Q: How can a helix grip a surface where greasy side chains lie among acidic ones? That is the problem at this site on cytokinin riboside 5'-monophosphate phosphoribohydrolase.

The target reads: MQRPADPHSSLSRRTGPYPGPVNICVFLSAADLDERCTRPAREFAQLLGKGGHTLVWGGSDVGLMKVVADGVQEAGGRLLGVSVEFLAAKARRSADEMVIAPDLAERKRLLLEKADAVVIMVGGTGTLDEATEILELKKHGHTDKPVVLLNTAGFHDGLKAQFRRMEDEGFLPRALTDLVFFAEEPVGALACLEESQGTQGLAPALPRVATPGTHARRTGRPPT

The starting 83-residue minibinder reads: DDDDDDDLTLEERREELRLKKRALDRALAVDWVLKQKARRAMRDDDMSEEQKRKLRRKLRRLLKELEEWEKEIDEEEEELERE

Computed backbone of the complex, before any changes:
């Protein structure tokens, strides 16, 4: 690993082939929020769109959902909405695709099914419900999709503390760090999702493990 | 050793600290992904137990380096707040 000057910049560089477009599900509030919340959400959306990815989201054209959808489309990304019959009137008309589920349970199932990765932003109990469902599925081995909590302005600090408490007291059968990543910045959240989908197989990436007892050798692929 | 702090104003040091924190966040994200990929590879029959052990030690070492980096940043932030 190269040691960057301040702070070692080599860890932030992309080192493998770009994995191609991925479906990134975002669970988030539909509320109107101030710049403290909307600015990081917009930044994430713009990064997602610049990467040519698809936003998978609840489909509504209001509040923070609108902020994220706008940012993705304006930056060249695609929109795949999954709305529900009783919210269909709020569905964003400019989405590249919109699915209308019959109820909230099917909407949530479709959102997760269509996603390659999940990001959780700020939100209320509906967002928390979605977060805990994907984490429960991961806990039981039903999915291995990356899950990121984007900790805008420390919003998820309380949730992080609660999850740590659950882990410390033996209620999590897997380490918390295996289940979810808490990103403090939009760039970290997107980097996590893109690197998770990268075509760099783990075997070539693990020359850092340079094991003398195997035929493994420095593969010519540098560590990052 | 001290970097170029002697040449920087307090505000410039605070901005430099902010950039360090963003870089660390990105590095922690990459580290997390490497661990997920390593965990999947360890389930693969192609890795020997010795390879798995060496990989676990390397990943632990990397995380400790990043945690020390985080601690240094936290200490720098506390120092700047006292000024």
């Amino acid at each position: 690993m190269q040691r960057p000057a301040d702070p070692h910049s080599s860890l932030s560089r992309r080192t493998g082939p770009y994995p191609g477009p991925v479906n990134i599900c975002v669970f988030l509030s539909a509320a109107d929020l101030d710049e403290r919340c909307t600015r990081p959400a917009r930044e994430f959306a713009q990064l997602l769109g610049k990467g040519g990815h698809t936003l998978v989201w609840g489909g509504s054209d209001v509040g923070l959902m609108k902020v994220v959808a706008d940012g993705v489309q304006e930056a060249g990304g695609r929109l795949l909405g999954v709305s529900v019959e009783f919210l269909a009137a709020k569905a964003r008309r400019s989405a590249d695709e919109m699915v209308i589920a019959p109820d909230l349970a099917e909407r949530k199932r479709l959102l997760l099914e269509k996603a390659d990765a999940v990001v959780i932003m700020v939100g209320g109990t509906g967002t928390l419900d979605e977060a805990t469902e994907i984490l429960e599925l991961k806990k039981h081995g039903h999915t291995d999709k990356p899950v990121v909590l984007l900790n805008t302005a420390g919003f998820h600090d309380g949730l992080k503390a609660q999850f740590r408490r659950m882990e410390d007291e033996g209620f999590l059968p897997r380490a918390l760090t295996d289940l979810v990543f808490f990103a403090e910045e939009p760039v970290g959240a997107l980097a996590c999702l893109e690197e998770s989908q990268g075509t760099q197989g783990l075997a070539p990436a693990l020359p850092r493990v340079a094991t003398p007892g195997t035929h493994a050798r420095r593969t010519g692929r540098p560590p990052t | 050793d001290d970097d170029d702090d002697d040449d920087l104003t307090l505000e410039e040091r605070r901005e430099e600290l902010r950039l360090k924190k963003r870089a660390l966040d990105r590095a922690l994200a990459v580290d997390w992904v490497l661990k997920q990929k390593a965990r999947r590879a360890m389930r693969d029959d192609d890795m020997s137990e010795e390879q798995k052990r060496k990989l676990r030690r390397k990943l632990r070492r990397l995380l400790k380096e990043l945690e020390e980096w985080e601690k240094e940043i936290d200490e720098e932030e506390e120092e700047l707040e006292r000024e």

A: The binder's first helix sets Trp32 against the target's Pro146, Val180, Phe181 and Cys192. On either side, binder Arg22 pairs with target Glu43 and Glu185, and binder Arg39 and Arg40 with target Asp144. All structures and binding effects here come from computation, not measurement.

Q: Each variant edits the parent sequence, the best binder so far. Is predicted binding better after E16H, R43H and W69R, or not?

A: Not better; about the same. Binder positions 16 and 69 have no steady contact before or after, and position 43 gives up only a faint touch on target Asp144. Binder Arg39 gains a salt bridge to target Asp178, to no evident benefit. The parent stays.

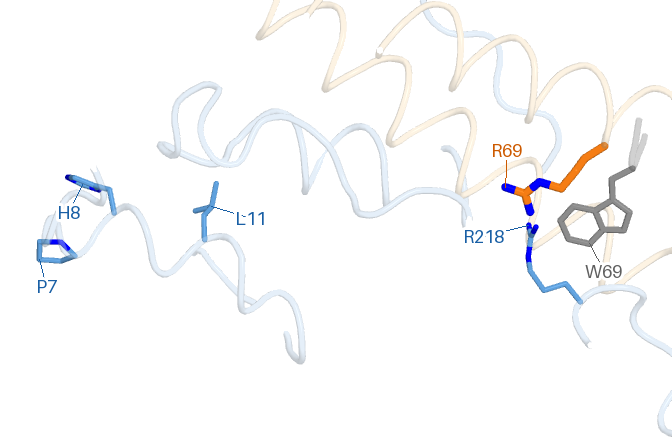
W69R near target Pro7, His8, Leu11 and Arg218, with the old side chain gray, the new one orange and target residues blue. The close-ups each come from a single predicted structure, whose polar contacts are dashed; the discussion ignores those that don't recur across predictions.

Q: Is predicted binding lost with A23E and Q36L?

A: Yes, it declines, and the edits are dropped. Binder Ala23 has no steady partner, while Gln36 grazes target Thr177 and Asp178. Leucine may suit that polar spot poorly, but the variant has no reliable pose to show which edit matters.

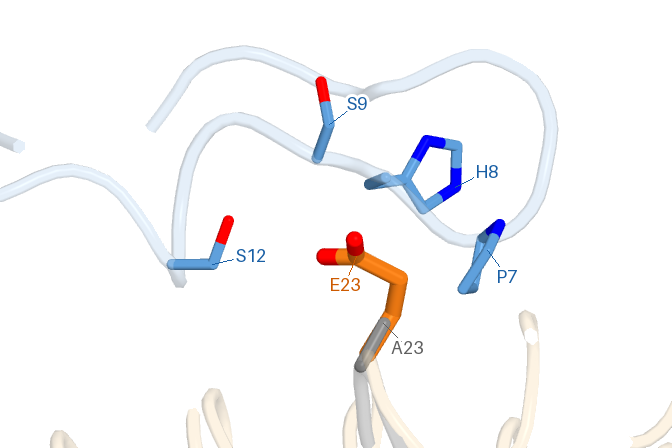
A23E laid onto the parent's pose, near target Pro7, His8, Ser9 and Ser12.

Q: Do A41V and M47A strengthen predicted binding?

A: No, it stays about the same. Binder Ala41 only brushes target Leu202, valine makes no lasting contact, and loop position 47 has none either way. Little appears to be at stake, and the parent stands.

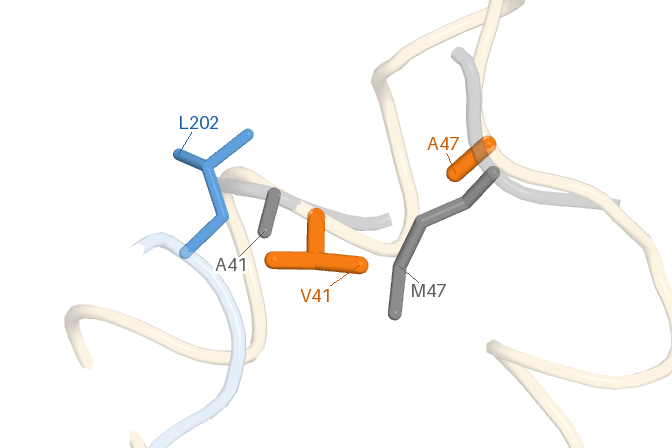
A41V and M47A with target Leu202, the old binder laid onto the new pose.

Q: Choose one label for K20E, L28N and A41Y: beneficial, detrimental or neutral.

A: Neutral, as modelled. Binder Glu20 skims target Arg217, Asn28 rests on target Phe181 as leucine does, and Tyr41 packs against target Leu202. Binder Trp32, however, slips off target Pro146. Gains and losses may cancel, and nothing is kept.

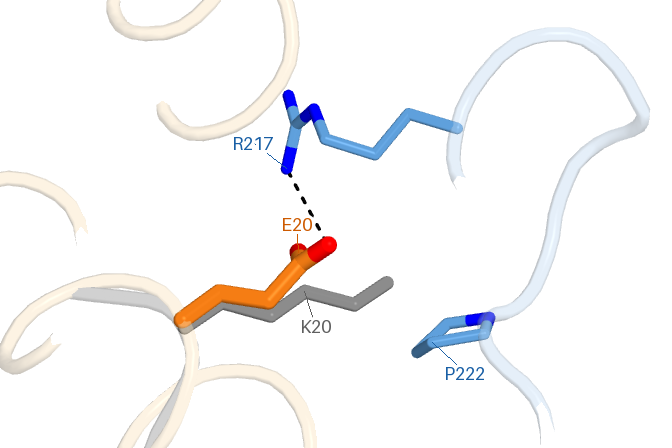
K20E near target Arg217 and Pro222, the old binder laid onto the new pose.

Q: Which direction does predicted binding move with R22L, Q36Y and W69I?

A: Sharply downward, with no dependable pose, so the parent remains. Leucine cannot form binder Arg22's salt bridges, and tyrosine adds bulk where Gln36 grazes the target; Trp69 has no steady contact to lose. Both variants replacing Gln36 fare badly, a hint but no proof that it matters.

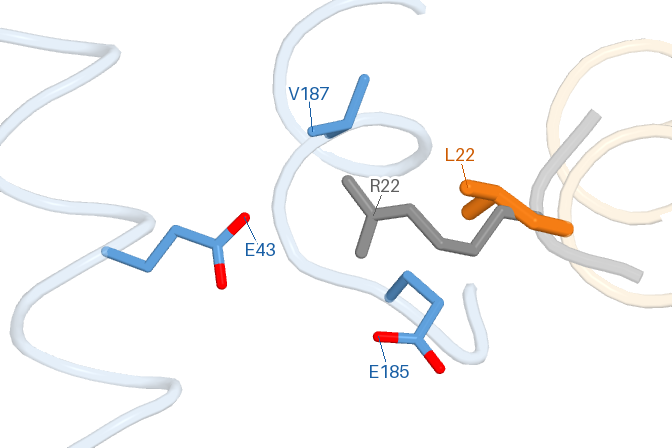
R22L beside target Glu43, Glu185 and Val187.

Q: Is predicted binding preserved, improved or reduced following V30F and W69R?

A: Preserved. Binder Val30 scarcely reaches target Glu195, whereas phenylalanine packs on it and on target Pro207. Binder Arg22 loses its bridge to target Glu185, perhaps offsetting that, and position 69 still has no steady partner. The parent is unchanged.

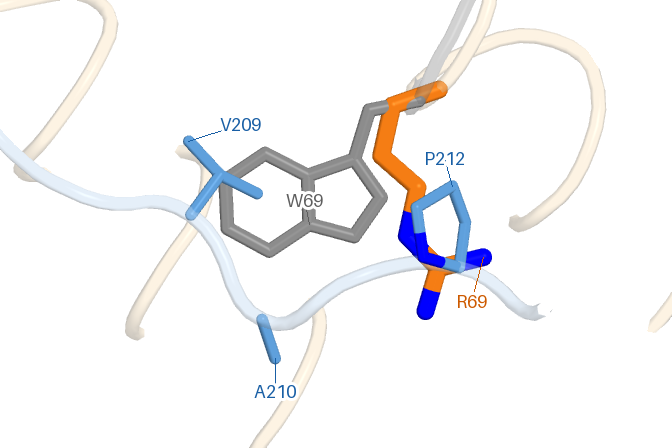
W69R near target Val209, Ala210 and Pro212, the old binder laid onto the new pose.

Q: Is predicted binding better after R26N, W32L and R39E, or not?

A: Not. It's far worse, with no trustworthy pose, and is discarded. Leucine cannot match binder Trp32's broad ring, which fills the hydrophobic patch. Glu39 would put an acid beside target Asp144, and Asn26 may lose arginine's packing on target Val187. Any of these could contribute.

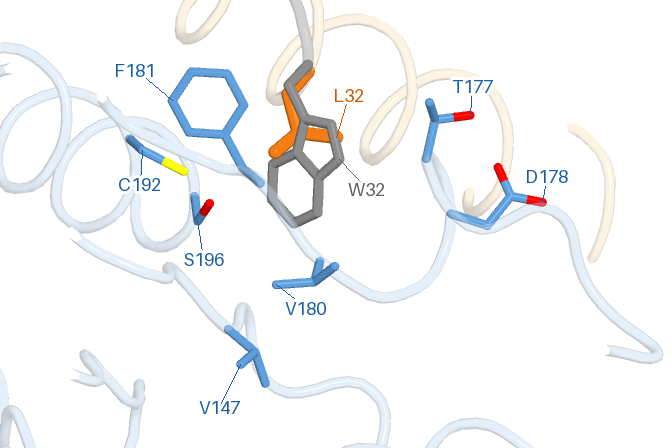
W32L laid onto the parent's pose, among target Thr177, Val180, Phe181 and Cys192.

Q: Is predicted binding lost with R22E, R26V and L34R?

A: No, it's gained, and this becomes the parent. Binder Val26 packs on target Ala191 as well as Val187. Arg34 forms a salt bridge with target Glu195, where leucine only grazes target Leu202. Glu22 keeps its packing but now faces like charges at target Glu43 and Glu185. Better fit elsewhere may outweigh that repulsion; evidently Arg22's bridges are dispensable here.

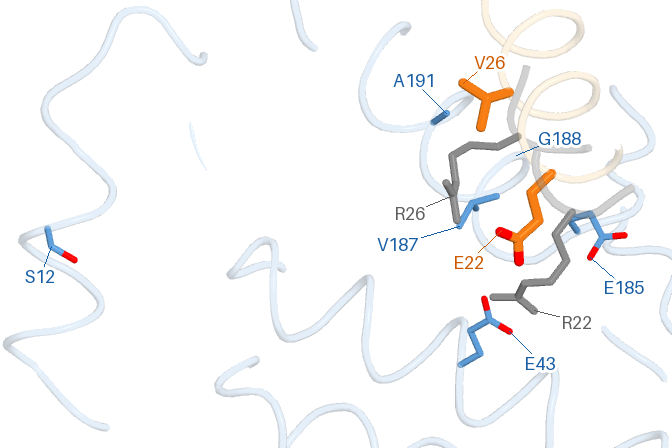
R22E and R26V with target Glu43, Glu185, Val187 and Ala191.

Q: Do D4W, L28M and V30Y strengthen predicted binding?

A: Yes, and all are carried forward. Binder Tyr30 extends valine's packing on target Glu195 to Ala191, Met28 stays on target Phe181, and position 4 has no steady contact. Binder Trp32 regains a backbone hydrogen bond to target Val180, lost in the previous step. The tyrosine's wider reach plausibly helps, though phenylalanine there brings no net gain in its earlier variant.

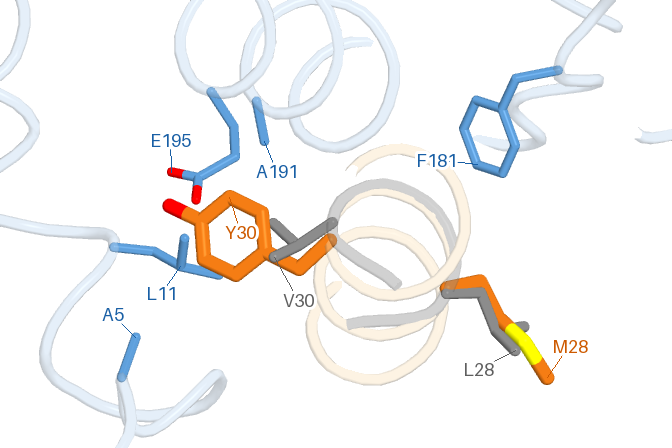
V30Y and L28M with target Phe181, Ala191 and Glu195, the old binder laid onto the new pose.

Q: Which label fits A23E with M28F: beneficial, detrimental or neutral?

A: Beneficial, by prediction, so this is the new parent. Unlike alanine, binder Glu23 hydrogen-bonds to target Ser12, and binder Val26 and Ala27 also settle against that N-terminal stretch. Phe28 replaces methionine with an aromatic ring against target Phe181. A23E also appears in an earlier, worse variant, so its value may depend on the accompanying residues.

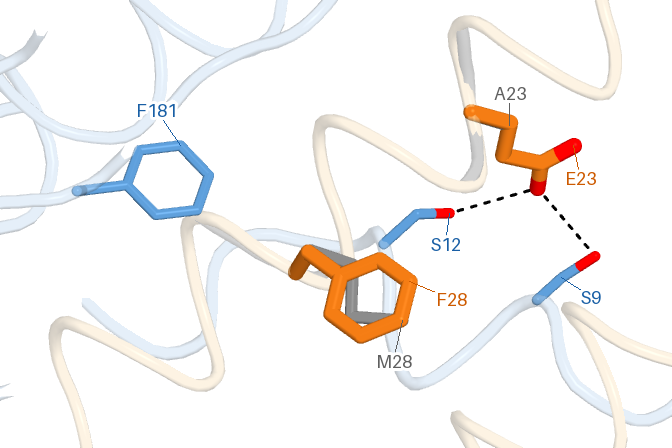
M28F and A23E with target Ser9, Ser12 and Phe181, the old binder laid onto the new pose.

Q: Which way does predicted binding move with A41S, L55K and E72K?

A: Downward, so the parent holds. In it, binder Ala41 packs on target Ala203, while on the second helix Leu55 packs on target Pro204 and Glu72 hydrogen-bonds to target His8. The replacements keep none of this, and binder Glu23 leaves target Ser12. Polar side chains probably suit the alanine and proline poorly.

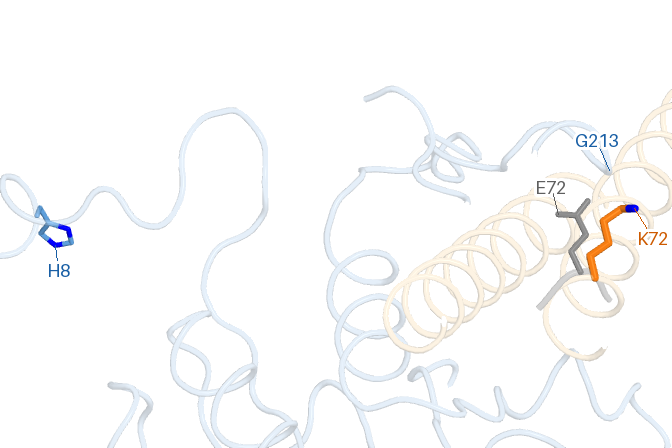
E72K near target His8 and Gly213.

Q: Is predicted binding preserved, improved or reduced following R61E and D74N?

A: Preserved. Neither original residue has a steady target contact; binder Glu61 merely brushes target Val209, and Asn74 stays free. A new hydrogen bond from binder Arg40 to target Gln200 makes no clear difference, and the edits are left behind.

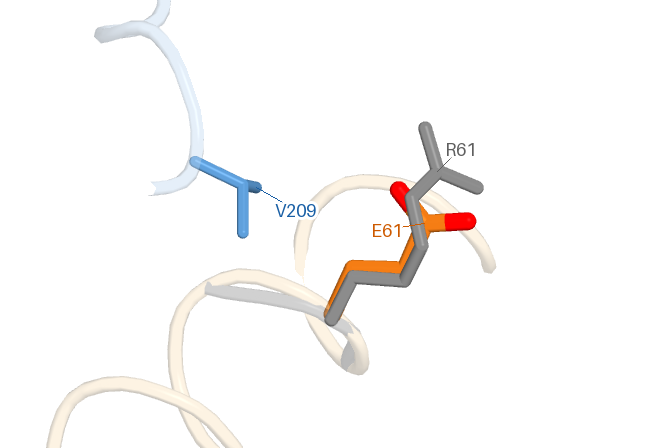
R61E beside target Val209.

Q: Is predicted binding better after D6E, E23A and D25S, or not?

A: Not. It's worse, and the parent stays. Binder Ala23 cannot hydrogen-bond to target Ser12. Binder Asp25 bonds to the backbone of target Glu184 and Glu185 and packs on Ala183 and Gly188, but the shorter serine holds only Glu185. Both losses probably count, with little compensation from binder Glu6 grazing target Thr219 and Arg221.

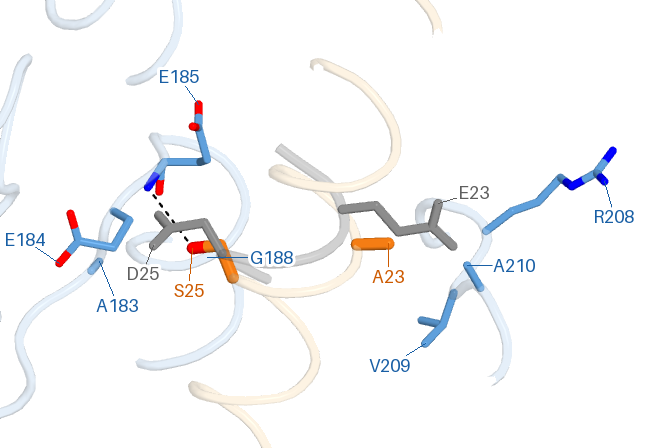
D25S and E23A with target Ala183, Glu184, Glu185 and Gly188.

Q: Is predicted binding lost with D25H, R34Y and W69T?

A: Yes, it falls steeply, and none is kept. Binder His25 loses aspartate's backbone hydrogen bonds. Tyr34 moves to target Leu202 and Ala203 from Pro204 and Pro207, where arginine now lies. Binder Trp69, idle at the start, engages target Asp6, His8 and Leu11 in this parent; threonine touches Val209 instead. Several anchors go at once, so no single edit can be blamed.

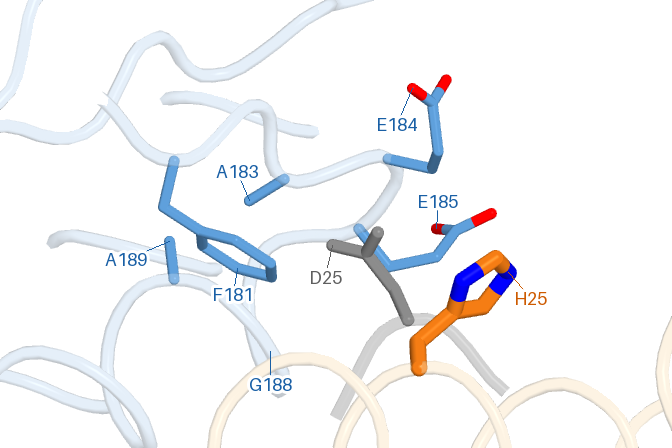
D25H beside target Ala183, Glu184, Glu185 and Gly188.

Q: Do K37M, A41M and W69L strengthen predicted binding?

A: No, it gets weaker. Binder Met37 extends lysine's contact with target Pro204 to Thr199, Leu202 and Ala203, and position 41 shifts from Ala203 to Pro204. But Leu69 abandons tryptophan's hold on the target's N-terminal stretch, and binder Glu23 loses target Ser12. The extra packing apparently cannot make up for that, and the parent stands.

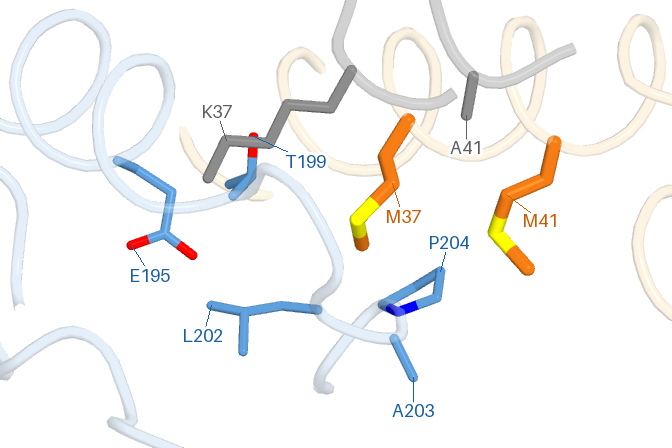
K37M and A41M with target Thr199, Leu202, Ala203 and Pro204.

Q: Which design is best overall?

A: The one carrying D4W, R22E, A23E, R26V, L28F, V30Y and L34R. It is predicted to bind far better than the start, with a confidently modelled interface.

Its sequence is: DDDWDDDLTLEERREELRLKKEELDVAFAYDWVRKQKARRAMRDDDMSEEQKRKLRRKLRRLLKELEEWEKEIDEEEEELERE

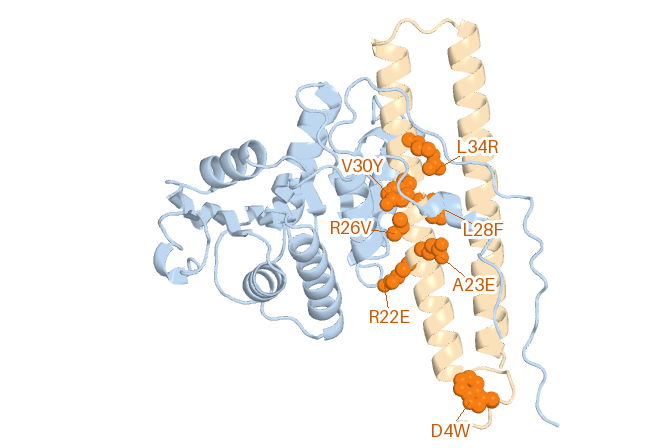
The final complex, with the target pale blue, the binder pale orange and side chains that differ from the start as orange spheres.

Q: What does this target want from a binder?

A: The predictions favor a hydrophobic center: binder Trp32 and Phe28 on target Phe181, small Ala29 and Val33 against Cys192, and Val26 and Tyr30 over Ala191. Around it, they favor binder Asp25 bonding to the backbone of target Glu184 and Glu185, binder Glu23 reaching target Ser12, and binder Arg39 and Arg40 facing target Asp144. In the final pose, binder Trp69 and Glu72 hold the target's N-terminal stretch, while Arg34, Ala41 and Leu55 rest on its proline-rich tail.

Because edits come in groups, each preference is an inference. The predictions suggest avoiding smaller side chains at binder position 32 and, in this pose, 69, along with replacements for Asp25 or Gln36, an acid at 39 and lysines at 55 and 72. They do not reward an added contact that comes at the cost of established ones.